Side-chain swaps in a nanobody against a DUF1902 protein

The target was a DUF1902 domain-containing protein from Caulobacteraceae: MARTFYVKAIWAPEAEVWCSESDIPGLVLQSETLEEFEDLIRHFAPDLLASNLNIHEAVTIRFDASRQLDVAAA

The starting nanobody, numbered sequentially rather than by an antibody scheme, was: QVQLVESGGGLVQAGGSLRLSCAASGRTDSIDYVGWFRQAPGKERDIVAAIRGKSRAAYYADSVKGRFTISRDNAKNTVYLQMNSLKPEDTAVYYCNAERYDDSTGETLYSWGQGTQVTVSS

Predicted starting complex, target first:
């Protein structure tokens, strides 16, 4: 069974980008959309897993996103 | 192919700032990522930051998070690395790299610049 890691995209309203939080050491990402965020994970996570954790096999990543919305009164 | 020319390196005191430029020419329309790498004497070349060819999606090394910003000017085919709050440990030769996927061959192709020296004195 493959090891499981997490990556969370947290919306930064002042910068208008999603920023990363992860248990993969060194995974620092930002993007305007979640679709691009997933692309960044797929592109950079393998190298960081190899270099920082000596993991060279496939892993599972639990991906969550978090954003705070202000909703006006009716 | 893609040709890359770095500029903007120099000597700066700790706490200072520099902006590196990576001007691209040739087949720039197929670039997937442009990255900045650095190599200090006696060390391996390490990635610093990367930006997607058609968006602001970016990666940063943990050591430069919050201090360096990668950006792109599409009209000039130029990628920048804004380096703020520089530390002596940022001293290195900085290289620009372009990653391009060739649909016809299925190969990922890499092009490197010649490098630009950044020296941060205490």
């Amino acid at each position: 069974m493959a090891r499981t890691f997490y990556v969370k995209a947290i919306w930064a309203p002042e910068a208008e980008v999603w920023c990363s939080e992860s248990d993969i050491p060194g995974l620092v990402l930002q993007s305007e959309t979640l679709e691009e965020f997933e692309d960044l994970i797929r592109h950079f996570a393998p190298d960081l897993l190899a270099s920082n954790l000596n993991i060279h096999e496939a892993v599972t990543i639990r991906f969550d996103a978090s954003r705070q919305l202000d909703v006006a009164a009716a | 192919q893609v040709q890359l020319v770095e500029s903007g390196g120099g000597l700066v005191q700790a706490g200072g700032s520099l902006r590196l430029s990576c001007a691209a020419s040739g087949r720039t329309d197929s670039i997937d990522y442009v990255g900045w790498f650095r190599q200090a004497p006696g060390k391996e070349r390490d990635i610093v930051a990367a930006i997607r060819g058609k968006s602001r999606a970016a990666y940063y090394a943990d050591s430069v998070k919050g201090r360096f910003t990668i950006s792109r000017d599409n009209a000039k085919n130029t990628v920048y690395l804004q380096m703020n709050s520089l530390k002596p440990e940022d001293t290195a030769v900085y290289y620009c790299n372009a990653e391009r996927y060739d649909d016809s061959t299925g190969e990922t192709l890499y092009s490197w610049g010649q490098g630009t020296q950044v020296t941060v004195s205490s």

All structures and binding effects described here were predicted by computation, not measured at the bench.

The first variant swapped the binder's Tyr59 to Asp, and its predicted affinity was far lower than that of the starting design. From CDR2, the tyrosine had rested against the target's Leu29, on a strand, and Phe44, on a helix. With Asp no reliable pose emerged, probably because a short, charged side chain suited that greasy surface poorly. The starting design remained the parent sequence.

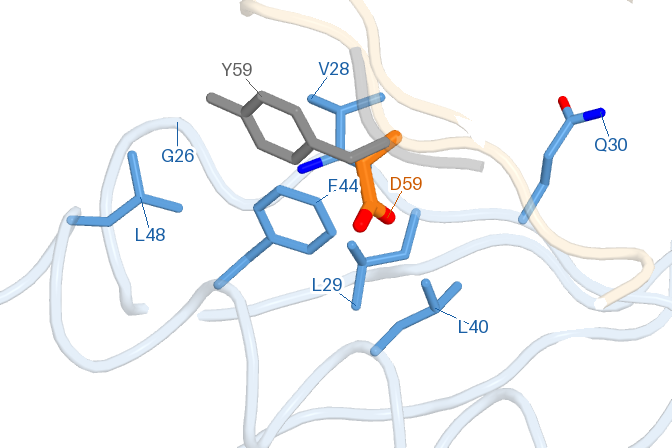
Tyr59 to Asp laid onto the earlier pose, with the old side chain gray, the new one orange and target residues, including Leu29, Phe44 and Leu48, blue. In every panel, a dashed line is a polar contact in that particular model; the text goes by what most predictions agree on, which may be fewer bonds.

Swapping Thr105 to Leu in CDR3 made a stronger predicted binder than the parent sequence. Neither residue kept up any contact with the target, so the contacts did not explain the gain. Leu105 was carried forward.

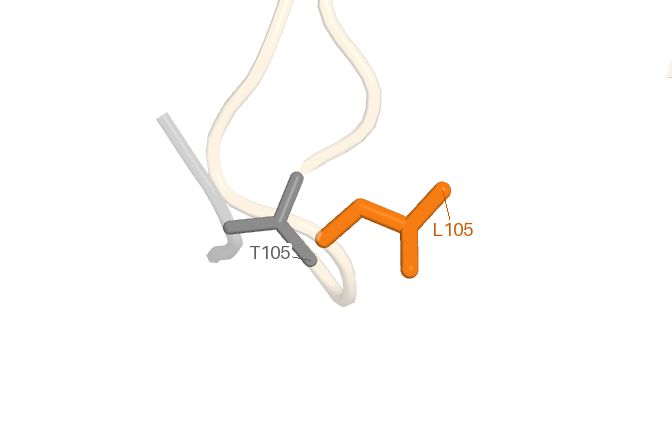
Thr105 to Leu, with no target residue near enough to be drawn.

When the binder's Tyr33, in CDR1, went to Asp, modelled engagement with the target faded sharply. The ring had lain against Leu40, His43 and Phe44 on the target's helix, and the variant could not be placed with confidence. Here too, a carboxylate was presumably a poor partner for a largely nonpolar patch.

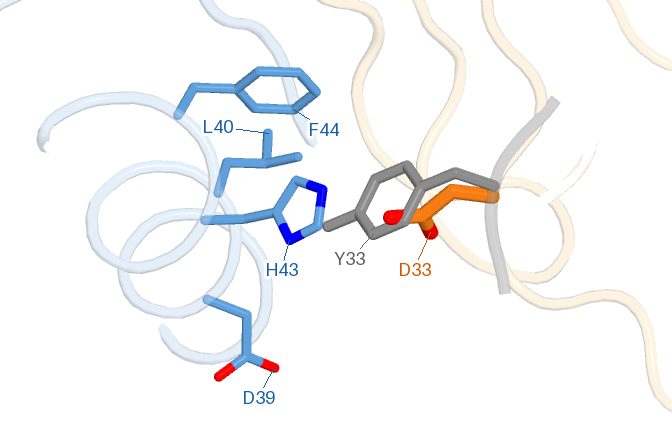
Tyr33 to Asp laid onto the earlier pose, beside target Leu40, His43 and Phe44.

For Tyr33 to Phe, the direction of predicted binding was downward. Phe met the same target residues as Tyr, but the binder's Arg52 lost its contact with target Leu40. The hydroxyl may therefore have helped organize neighboring side chains, and Tyr33 stayed.

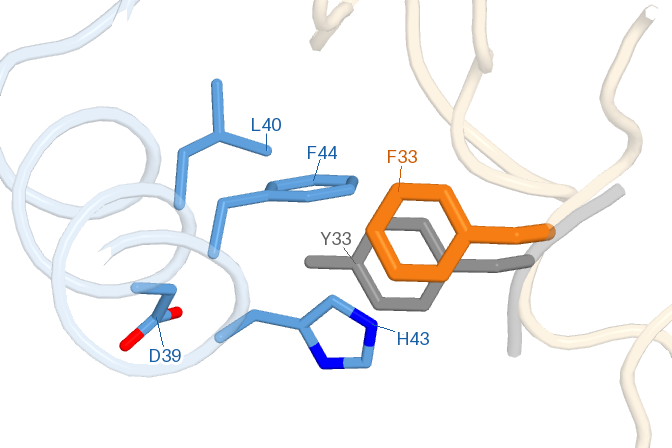
Tyr33 to Phe, with target Asp39, Leu40, His43 and Phe44.

Swapping the binder's Tyr59 to His brought a computed loss in complex formation. His still lay against target Leu29 and Phe44, and it added a hydrogen bond to the backbone of target Val28. That bond apparently did not make up for putting a smaller, more polar ring on a hydrophobic surface.

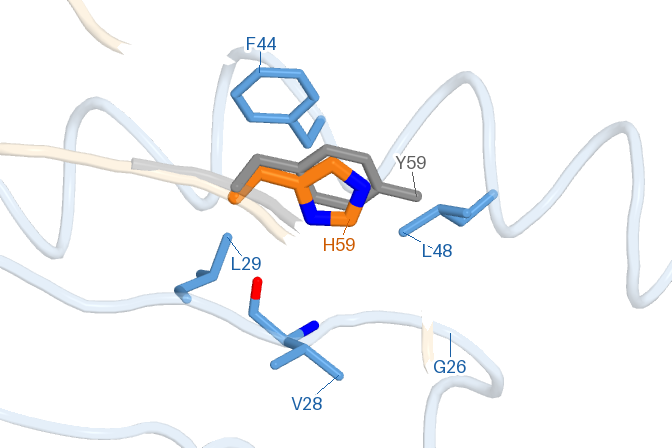
Tyr59 to His, with target Val28, Leu29 and Phe44.

Ala58 to Gln, in CDR2, seemed to leave predicted affinity far lower. Ala58 had made a main-chain hydrogen bond with the backbone of Gln30 on the target's strand, and with Gln the model found no dependable pose. Such pairing brings two chains close, so a longer side chain may have been hard to accommodate.

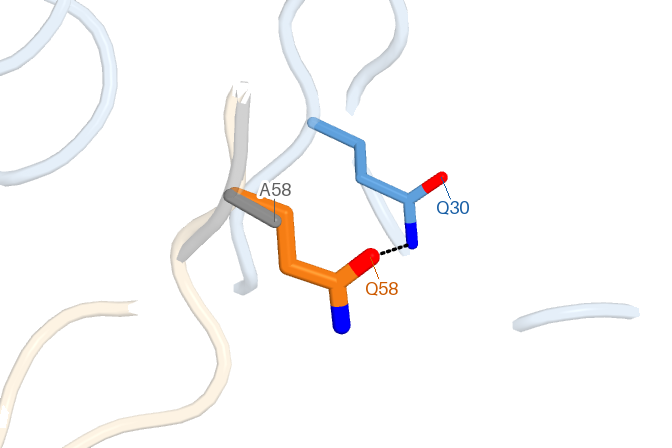
Ala58 to Gln, beside target Gln30.

With Arg52 swapped to Thr, also in CDR2, computed affinity was lower than that of the parent sequence. Arg had formed a salt bridge with target Asp39 and leaned on Leu40. Thr only grazed that leucine, and the binder's Tyr33 lost its contact with it as well. This variant alone could not show which loss mattered.

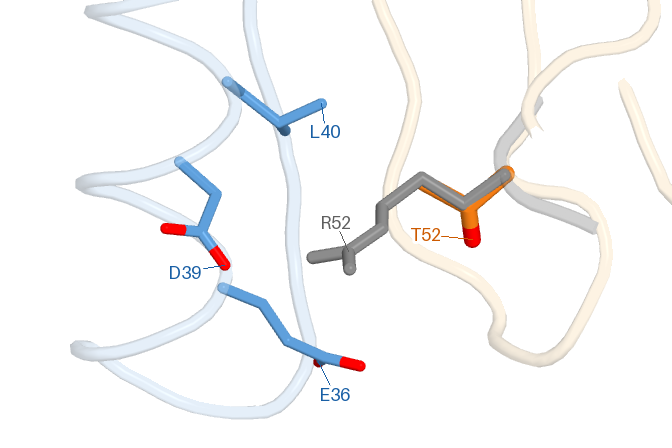
Arg52 to Thr, with target Glu36, Asp39 and Leu40.

The Tyr59 to Trp variant was predicted to be a much weaker binder than the parent sequence. The indole retained the contacts with target Leu29 and Phe44 and made a hydrogen bond to the backbone of Gly26. Those contacts did not account for so large a drop, though the double ring may have been too bulky to sit comfortably.

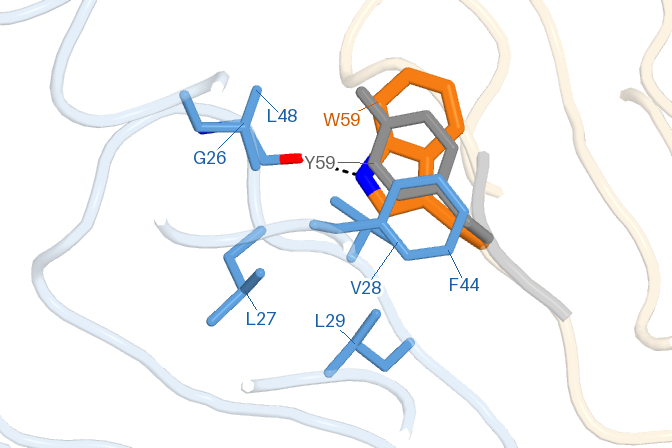
Tyr59 to Trp, with target Gly26, Leu29 and Phe44.

On swapping the binder's Tyr59 to Phe, modelled engagement intensified. Phe held on to target Leu29 and Phe44 and also reached Leu48. Shedding the hydroxyl plausibly let the ring settle more fully among these hydrophobic side chains. Phe59 joined Leu105 in the parent sequence.

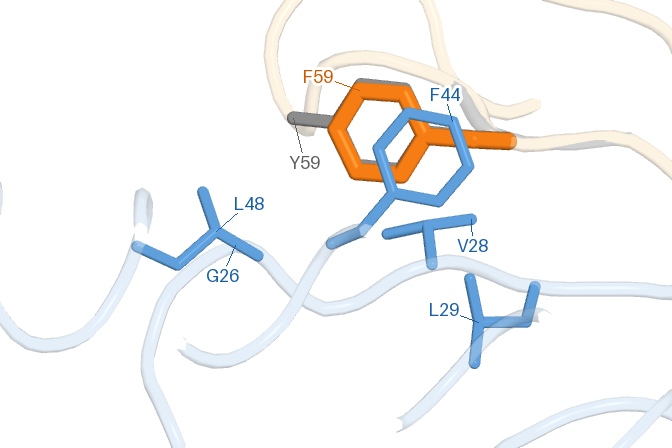
Tyr59 to Phe, with target Leu29, Phe44 and Leu48.

Taking that Phe59 to Leu sent predicted binding downward. Leu touched target Leu29 and Phe44 but no longer Leu48. Being hydrophobic was apparently only part of the requirement, with the reach and flat face of a phenyl ring supplying the rest. Phe59 was retained.

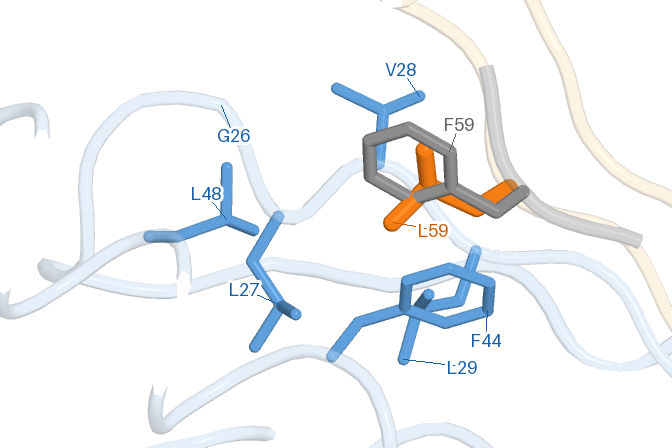
Phe59 to Leu, with target Leu29, Phe44 and Leu48.

The computed consequence of swapping the binder's Ala58 to Tyr was a large loss in complex formation. As with Gln, there was no trustworthy pose in which to look for the backbone bond to target Gln30. That two chemically different, larger residues fared alike suggested a limit on size.

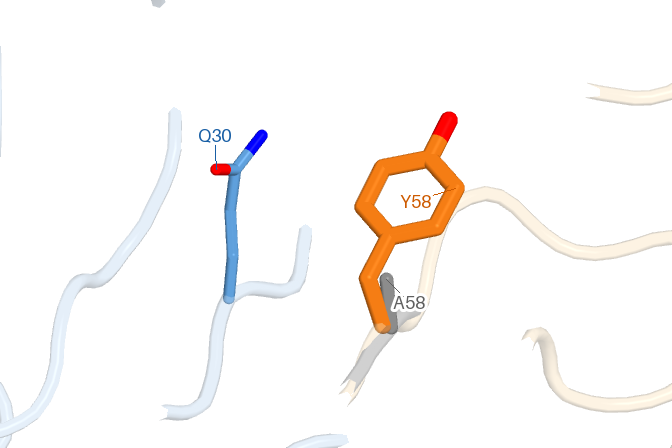
Ala58 to Tyr, beside target Gln30.

Arg56 to Phe, in CDR2, appeared to leave modelled affinity lower. Arg had lain along Glu32, in a target loop, and formed a salt bridge with it, whereas Phe merely brushed target Gln30 and Glu32. A neutral ring likely had little to offer this acidic spot, and Arg56 stayed.

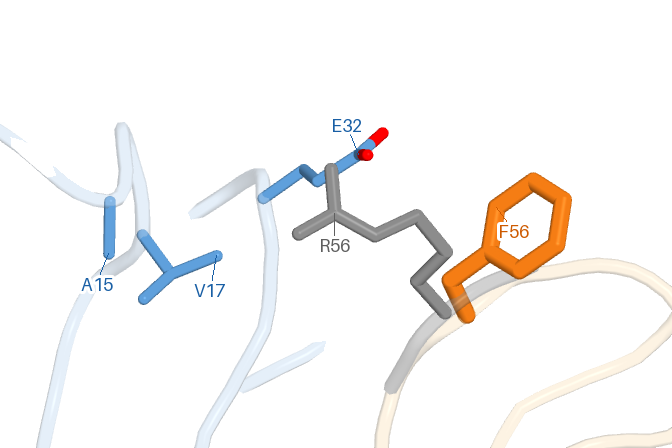
Arg56 to Phe, with target Ala15, Val17 and Glu32.

With the binder's Tyr33 swapped to Gly, predicted affinity fell far below that of the parent sequence. The packing from this position against target Leu40, His43 and Phe44 disappeared, and the nanobody shifted on the target. The ring thus seemed to help set the orientation of the whole binder.

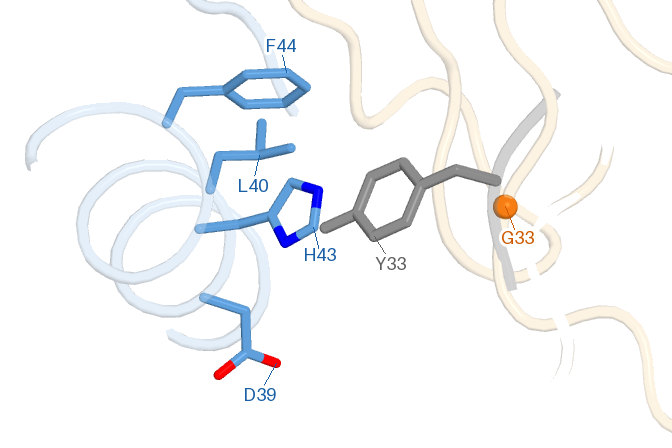
Tyr33 to Gly, with target Leu40, His43 and Phe44.

A variant combining Arg56 to Phe with Phe59 to Trp was a far weaker predicted binder than the parent sequence. It replaced both the salt-bridge partner of target Glu32 and the ring seated among Leu29, Phe44 and Leu48, and it yielded no convincing pose. Each new residue had been unfavorable alone, so both may have contributed, in unknown shares.

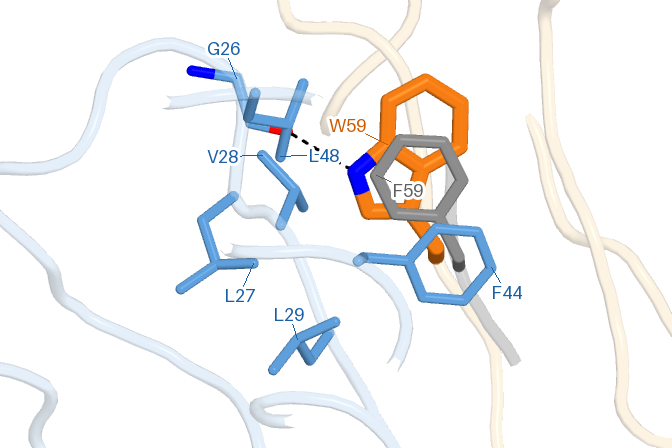
Phe59 to Trp, with target Leu29, Phe44 and Leu48.

When the binder's Arg52 went to Ser, modelled engagement remained about steady. Ser made no lasting contact, giving up the salt bridge to target Asp39 and the packing on Leu40, and the binder's Ala57 lost touch with target Glu36. The salt bridge therefore looked dispensable. The earlier drop with Thr may instead have reflected its branched side chain disturbing the binder's Tyr33. The parent sequence kept Arg52.

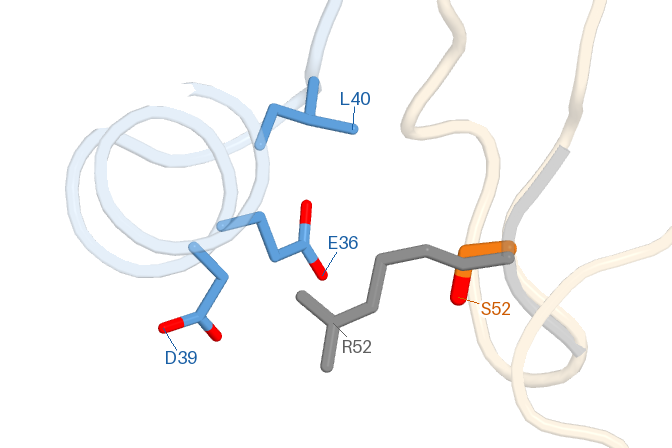
Arg52 to Ser, with target Glu36, Asp39 and Leu40.

Swapping Arg52 to Met together with Ala57 to Ser, both in CDR2, moved predicted binding upward. Met gave up the salt bridge to target Asp39 but lay against Glu36 and Leu40. Ser kept alanine's contacts with target Ser31 and Glu36, lost the one with Leu40, and added hydrogen bonds to Glu36 and the backbone of Glu32. Next door, the binder's Arg56 gained a hydrogen bond to the backbone of target Glu16 and another from its own backbone to Glu32. A richer polar network beside a flexible nonpolar side chain could explain the gain, but neither swap was tested alone. Both were carried forward.

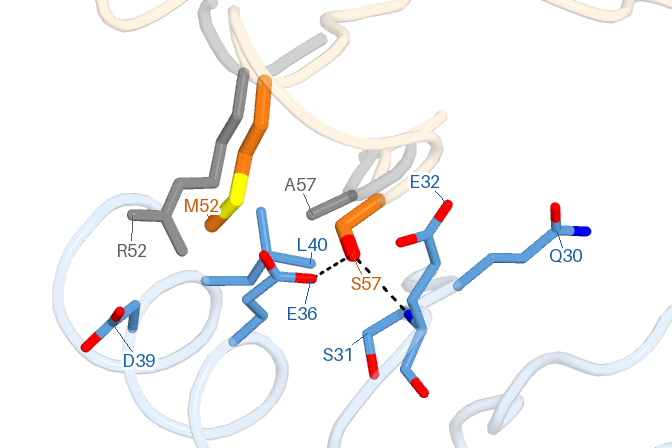
Arg52 to Met and Ala57 to Ser, with target Ser31, Glu32, Glu36, Asp39 and Leu40.

The best design carried Met52, Ser57, Phe59 and Leu105, had a confidently modelled interface, and was predicted to bind far better than the start: QVQLVESGGGLVQAGGSLRLSCAASGRTDSIDYVGWFRQAPGKERDIVAAIMGKSRSAFYADSVKGRFTISRDNAKNTVYLQMNSLKPEDTAVYYCNAERYDDSLGETLYSWGQGTQVTVSS

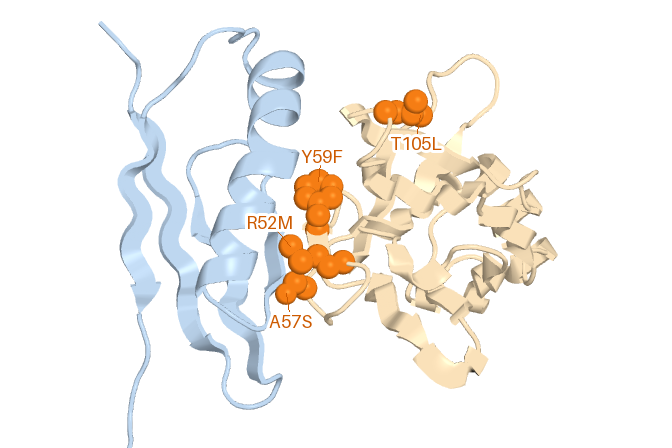
The whole final complex, with the target pale blue, the binder pale orange and the side chains that differ from the start as orange spheres.

Taken together, the predictions favored a binder that covered the target's hydrophobic surface with two aromatic rings. At binder position 33, against target Leu40, His43 and Phe44, they preferred Tyr to Phe, and strongly to Asp or Gly. At position 59, among target Leu29, Phe44 and Leu48, they preferred Phe. Charge, polarity, extra bulk and shorter reach were all disfavored there, even when a new hydrogen bond came with them.

Along the target's strand, the models paired the backbones of binder Ala58 and Tyr60 with target Gln30 and Val28, respectively, and favored keeping position 58 small. Near the target's acidic Glu32 and Glu36, they favored Arg over Phe at binder position 56, and the hydrogen-bonding Ser57 in combination with Met52. A salt bridge to target Asp39 appeared optional, though Thr was a residue to avoid at binder position 52. Leu105 was favored without an evident structural reason. The binder's Ile47, Ala50, Ser55, Tyr60, Lys65 and Glu99 also met the target in the final model but were never varied, so the best side chains for those positions remained unknown.